The target was the septum formation inhibitor MinC C-terminal domain-containing protein from Campylobacterota.

Target sequence: MKVKQYSIKVFEISIDSQSSFLAFMDKNIIMLKHYLLYLKGEITPAIEEYLNAHEITYTTHLTLRGKTHQELVLKQSDLKIIDDIVRSGQDIKVQSDLLVLNRVNSGAKLQVEGNLIITGNVDGMIFCNGDFMLVKTSKKAMIVFNGVEIDGSLLQNKFNKIIFNGEEIIVTPIEKEPKWA

Starting binder sequence: PTIKEKLILQLKRMAEKFAGNVKDEDKKIEVIELVAYVMADKLVKNGVARVESKDYTIVFERRGEKVFVEVKRN

Predicted starting complex, target first:
Amino acid sequence: MKVKQYSIKVFEISIDSQSSFLAFMDKNIIMLKHYLLYLKGEITPAIEEYLNAHEITYTTHLTLRGKTHQELVLKQSDLKIIDDIVRSGQDIKVQSDLLVLNRVNSGAKLQVEGNLIITGNVDGMIFCNGDFMLVKTSKKAMIVFNGVEIDGSLLQNKFNKIIFNGEEIIVTPIEKEPKWA
Amino acid sequence: PTIKEKLILQLKRMAEKFAGNVKDEDKKIEVIELVAYVMADKLVKNGVARVESKDYTIVFERRGEKVFVEVKRN
């Protein structure tokens, strides 16, 4: 007898209705194929047919001693891209990482819960609660990173990576071939 | 090379669509590298990463050291 041990990621899904479940599956099928699905609620014949047709691995019985279940809300994206100018009067709120490929004008506001990368000039107001942000410096911008206003004098190069390590803001210039530590 | 470094190389080749609006060629290269690092980290941690733009949704999937991609028009 040979024994192998490995870890897999599990998505726990509480099924409200057949139609909502199937719509969710259609939107996320490419990603969900790589997980064990732990399904709670009614598995209708249509749901079972869908899961079998797409060769989805699932279980309705998953009880592990000493495990604390943490609800995980599946976000629609890990990274959102905006390639238009962020204009004065816009207030953009994003729950994922955000990449802005254009400028952020004065009077514009970005509120980002993930990491933030802005390649254009920033004159507007930026709130970011991610692990890091990358910004091209601007004297006019108001930048708040994890509740701390960033002093514009700390920004020195084309792009600066800004990290909060729990005590201080760390500003790191981006090199052409960086290995992120 | 590490698994993350191998993923980054593959992601750089795929990420040029994300940097399509960047006019400065040096800045475009930096943007591609940053996107590759962000996505590689998510692929190492989660095995999958989803990118959304105005016109396309892109899903990256890791199997071992290889990256697979599917593109869906919005």
């Amino acid at each position: 007898m040979k024994v192998k041990q490995y870890s897999i990621k599990v998505f726990e899904i509480s099924i409200d209705s057949q139609s909502s479940f199937l719509a969710f599956m259609d939107k996320n099928i490419i990603m969900l194929k790589h997980y064990l699905l732990y399904l709670k609620g009614e598995i209708t014949p249509a749901i079972e047919e869908y899961l079998n047709a797409h060769e989805i691995t699932y279980t309705t019985h998953l009880t592990l001693r000493g495990k604390t279940h943490q609800e995980l809300v599946l976000k629609q994206s890990d990274l959102k891209i905006i390639d238009d100018i962020v204009r004065s009067g816009q207030d953009i709120k994003v729950q994922s990482d955000l990449l802005v490929l254009n400028r952020v004008n004065s009077g514009a506001k970005l509120q980002v819960e993930g990491n933030l990368i802005i390649t254009g000039n920033v004159d507007g107001m930026i709130f970011c609660n991610g692990d890091f942000m990358l910004v091209k410096t601007s004297k006019k911008a108001m930048i708040v990173f994890n509740g701390v206003e960033i002093d514009g004098s700390l920004l020195q190069n084309k792009f600066n990576k800004i990290i909060f390590n729990g005590e201080e803001i760390i500003v790191t210039p981006i090199e052409k071939e960086p290995k992120w530590a | 090379p590490t698994i993350k470094e191998k993923l980054i190389l593959q992601l750089k080749r795929m990420a040029e669509k994300f940097a399509g609006n960047v006019k400065d060629e040096d800045k475009k290269i930096e943007v591609i590298e940053l996107v590759a690092y962000v996505m590689a980290d998510k692929l190492v941690k989660n095995g999958v990463a989803r990118v959304e733009s105005k016109d396309y949704t892109i899903v990256f999937e890791r199997r071992g050291e290889k990256v697979f991609v599917e593109v869906k028009r919005n």

All structures and binding effects described here were predicted by computer, and none was measured.

Round 1 tried R50I, in the binder's first strand, and the modelled interface improved. Both side chains lay against target S77, and the backbone kept its hydrogen bonds to target D78 and L79. Isoleucine also reached target M31, which binder V48 stopped touching. The gain may have come from that nonpolar contact or from shedding a long, positively charged side chain. This design became the reference.

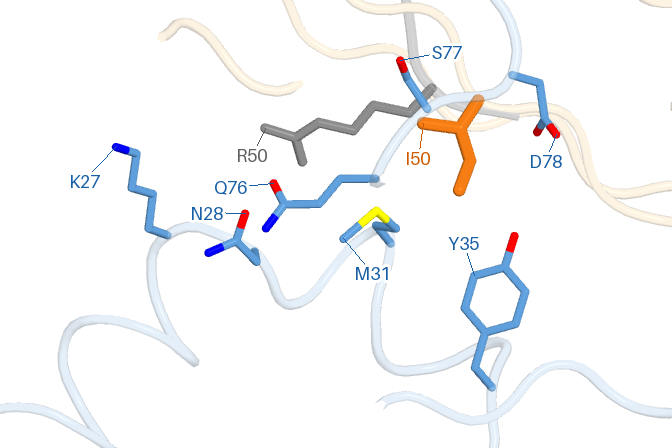
R50I near target M31, S77 and D78, with the old side chain in gray, the new one in orange and target residues in blue. Each close-up shows one of several predicted models, with close polar atoms joined by dashes; the description keeps to bonds found in a majority of the models.

Round 2 made the change V71L in the third strand, which left the modelled interface about the same. Neither residue had a lasting contact with the target, so the extra carbon probably had little to act on. A salt bridge from binder K42 to target D97 disappeared at no evident cost. The change was not kept.

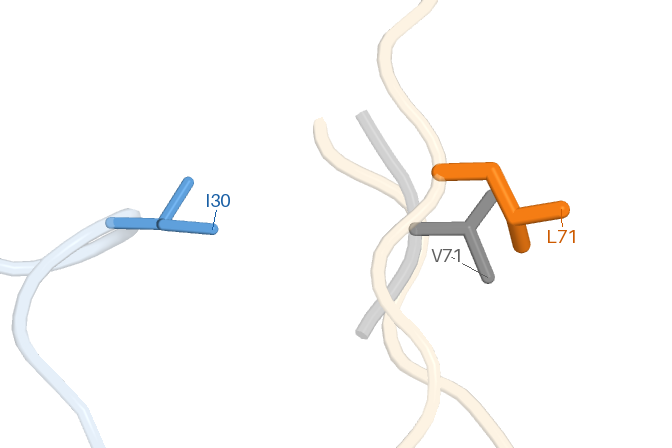
V71L, shown with target I30.

With K27L in round 3, in the second helix, the modelled interface improved greatly. The lysine had only grazed target L101 and T119, whereas leucine settled against T119 and F159. Binder V22, E30 and L34 gained contacts with target T119, I174 and F132, respectively, while a few others were lost. A nonpolar side chain probably suited the aromatic F159 better. The lysine had also lain near target K136 in the starting design, so repulsion may have been relieved. K27L joined R50I in the reference.

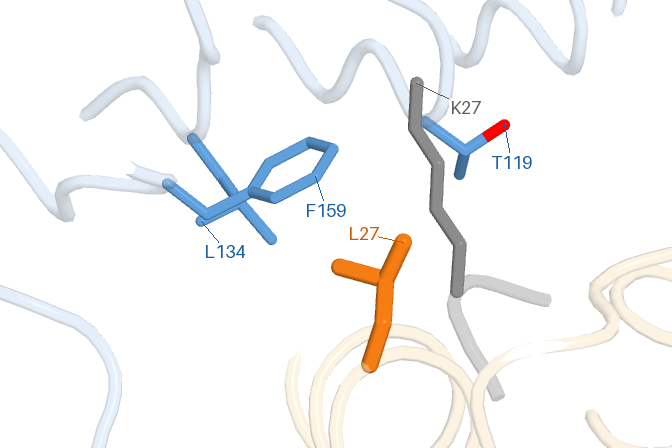
K27L with target T119, L134 and F159, the old binder overlaid on the new pose.

Round 4 returned to the first strand with I50E, and the modelled interface held level. Glutamate gave up target M31 but formed a salt bridge with target K75 and a hydrogen bond with S77, and the backbone pairing persisted. Polar contacts apparently made up for the nonpolar one. Since both residues served, arginine's drawback may have been its positive charge in the vicinity of K75. The reference kept isoleucine.

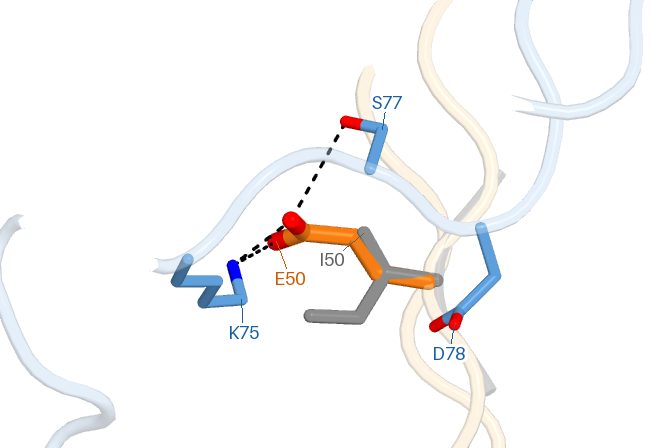
I50E with target K75, S77 and D78, the old binder overlaid on the new pose.

Round 5 shortened a side chain in the second helix with E30D, and the modelled interface deteriorated sharply. Glutamate had rested against target I174 and P178, but aspartate reached only P178. Contacts from binder V48 to target H34 and from binder K72 to target D26 also went. The charge was the same, so lost reach was a likely cause, perhaps along with aspartate's poorer fit in helices. The change was discarded.

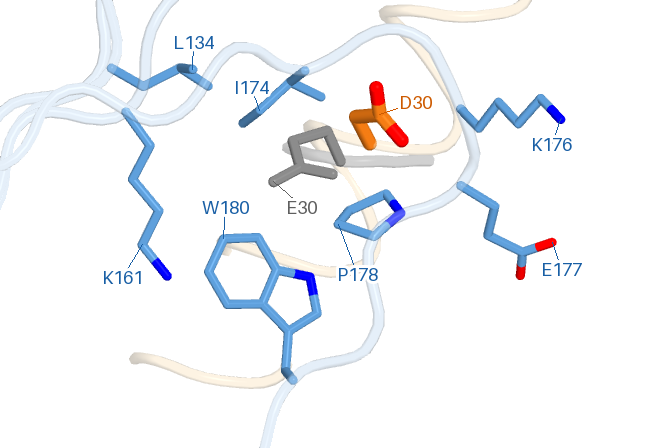
E30D among target L134, K161, I174 and P178.

After A49N in round 6, in the first strand, the modelled interface deteriorated. Alanine had just brushed target D78. Asparagine found no stable partner, and the binder took a different pose. A larger, polar residue may have disturbed the neighbouring strand pairing, though the contacts did not establish this. Alanine stayed.

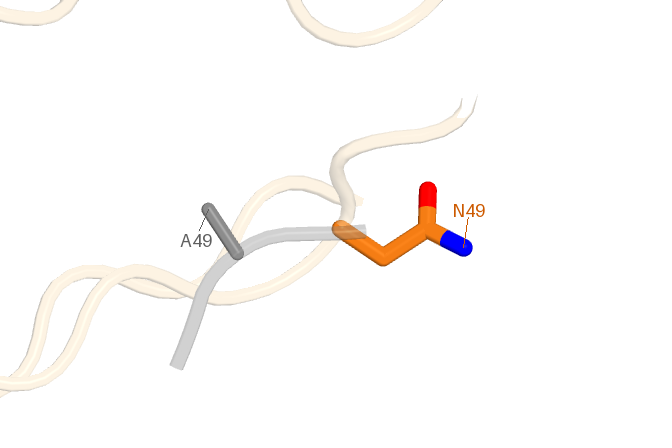
A49N with the old binder overlaid on the new pose and no target residue close enough to draw.

Round 7 put L34E into the second helix, with no appreciable effect on the modelled interface. Leucine had touched target I117, F132, L134 and W180. Glutamate retained only F132 but added a salt bridge to target K161, which plausibly offset the lost hydrophobic contact. The reference was unchanged.

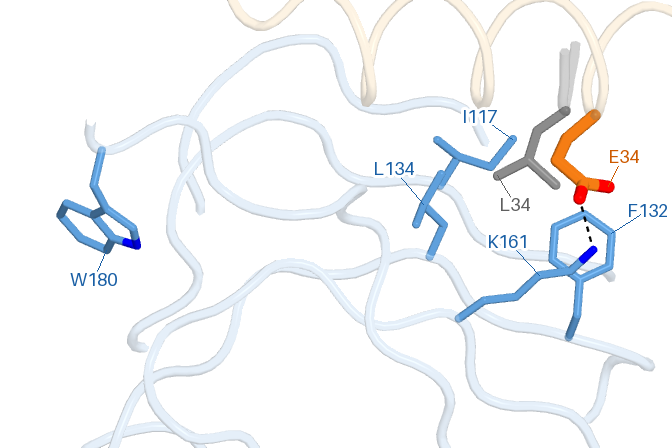
L34E with target I117, F132, L134, K161 and W180.

Round 8 tested E30Q, and the modelled interface neither improved nor deteriorated. Glutamine has glutamate's length without its charge, and it preserved the contacts with both target I174 and P178. Set beside E30D, this suggested that length mattered more than charge here. Glutamate remained in the reference.

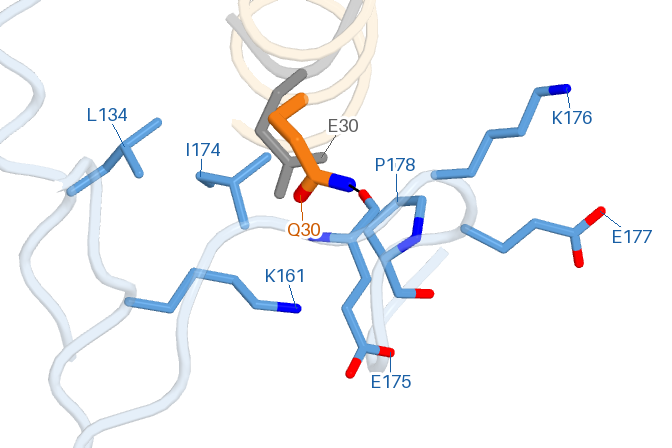
E30Q among target L134, K161, I174 and P178.

L34F, in round 9, gave a modelled interface comparable to the reference. Phenylalanine kept target I117 and F132, and traded L134 and W180 for L79, D97 and N115. Binder V31 and V35 picked up target contacts while V38 and V59 lost some. The ring seemed to redistribute the packing without strengthening it, and it was not adopted.

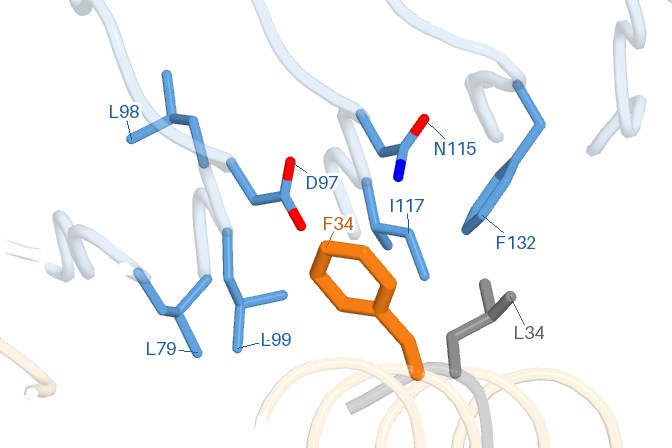
L34F with target L79, D97, N115, I117 and F132.

Round 10 introduced Y56P in the second strand, and the modelled interface deteriorated severely. The tyrosine had made no consistent target contact, yet with proline the binder could no longer be placed reliably. Proline lacks an amide hydrogen and restricts the backbone, so it may have disrupted the binder's own sheet. The change was dropped.

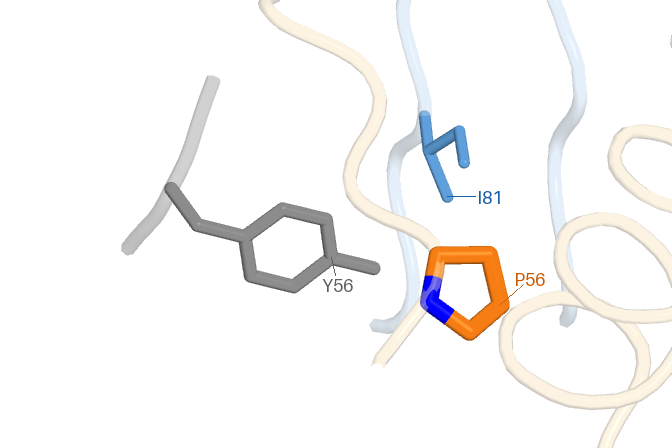
Y56P near target I81, the variant overlaid on the earlier design's pose.

In round 11, V22M lengthened a side chain in the loop before the second helix, and the modelled interface deteriorated. Methionine kept valine's contact with target T119 and added L101. Elsewhere, binder E52 gained a hydrogen bond to target S77 and binder K72 lost one to target D26. These contacts did not explain the decline. Valine was retained.

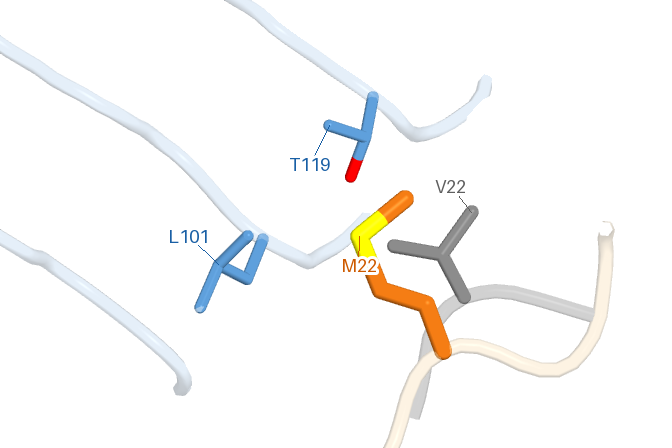
V22M beside target L101 and T119.

Round 12 tried L34I, and the modelled interface was essentially unchanged. Isoleucine held target I117 and F132 but not L134 or W180, while binder D24 gained a contact with target F159. The position appeared tolerant, with F132 the one partner shared by every residue tried there. Leucine stayed.

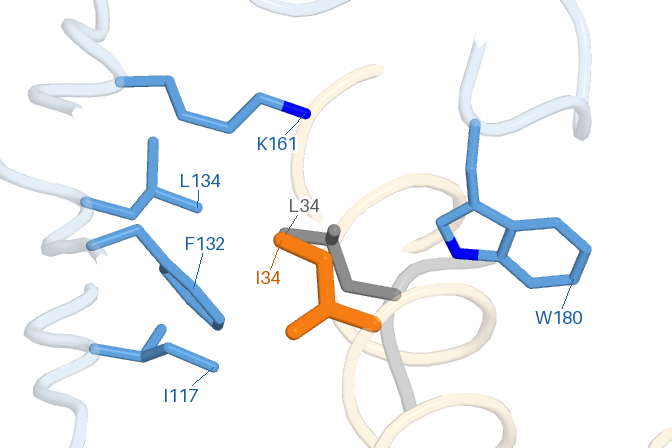
L34I with target I117, F132, L134 and W180.

With M39L in round 13, in the second helix, the modelled interface improved. Both residues leaned on target L79. Binder V38 gained a contact with target D97, while binder L27 lost target T119 and binder K72 lost its hydrogen bond to target D26. The less flexible leucine may have fitted L79 more snugly, but the contacts alone did not account for the gain. M39L was carried into the reference.

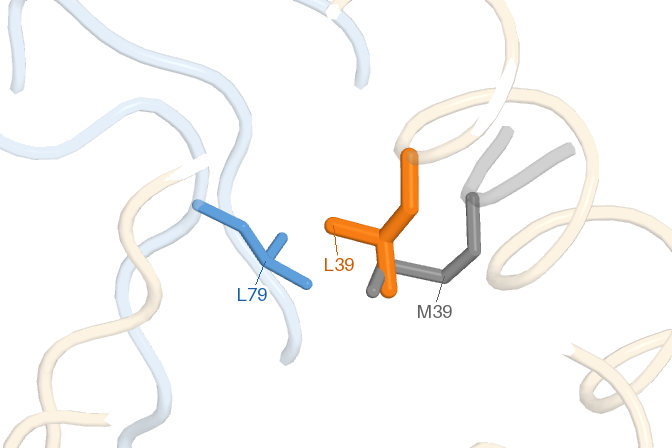
M39L beside target L79.

Round 14 changed the adjacent residue, V38I, and the modelled interface stayed much as it was. Isoleucine met the same target residues as valine, D97 and F132. Binder E30 gained target L134 while binder L39 lost target L79, so the added bulk seemed only to shift contacts around. The change was not taken up.

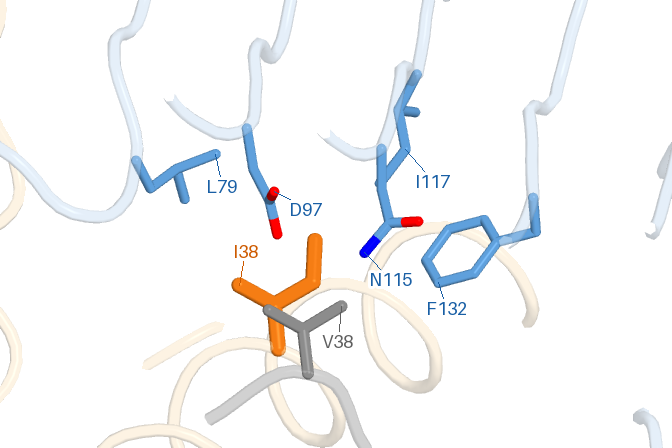
V38I with target L79, D97, I117 and F132.

Round 15 tested L27V, which made no real difference to the modelled interface. Valine kept target F159 and exchanged L134 for I174, while binder F18, E30 and V31 each gained a contact. A smaller nonpolar residue apparently sufficed, consistent with the earlier gain coming from replacing lysine with a hydrophobic group. The reference kept leucine.

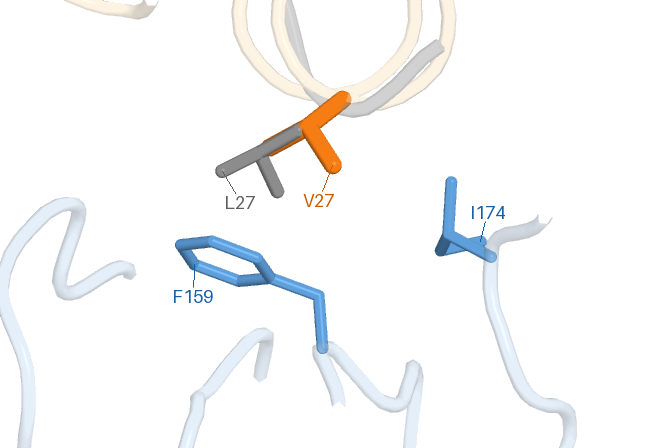
L27V with target F159 and I174, the old binder overlaid on the new pose.

The best design was the round 13 reference, carrying K27L, M39L and R50I. Its modelled interface was confidently predicted and greatly improved over the start.

Final binder sequence: PTIKEKLILQLKRMAEKFAGNVKDEDLKIEVIELVAYVLADKLVKNGVAIVESKDYTIVFERRGEKVFVEVKRN

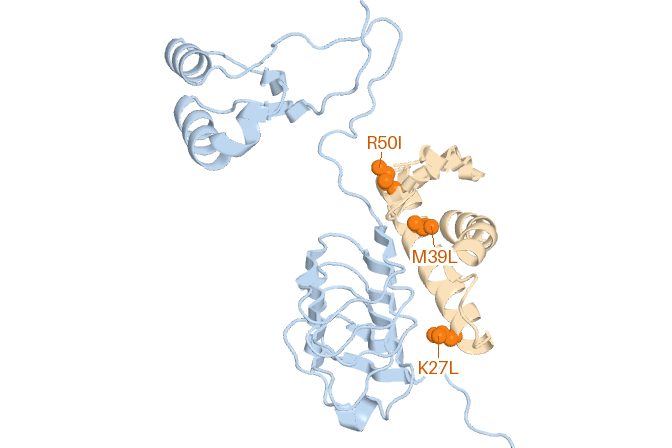
The final complex, with the target in pale blue, the binder in pale orange and side chains that differ from the start as orange spheres.

Overall, the predictions favored a binder that gripped this target with a strand and a helix. Binder residues 50 to 52 paired through their backbone with target D78, L79 and I81, with V51 against L79 and I81. Position 50 did better with isoleucine or glutamate than with arginine. Along the second helix, binder positions 27, 31, 34, 37 and 38 covered the hydrophobic surface of target I117, F132, L134 and F159. The favored residues were leucine or valine at 27, the longer glutamate or glutamine at 30 to reach target I174, and leucine at 39 against target L79. Position 34 accepted several hydrophobic residues or a glutamate paired with target K161, and 38 took valine or isoleucine. The predictions disfavored lysine at 27, aspartate at 30, methionine at 22 or 39, asparagine at 49 and proline at 56.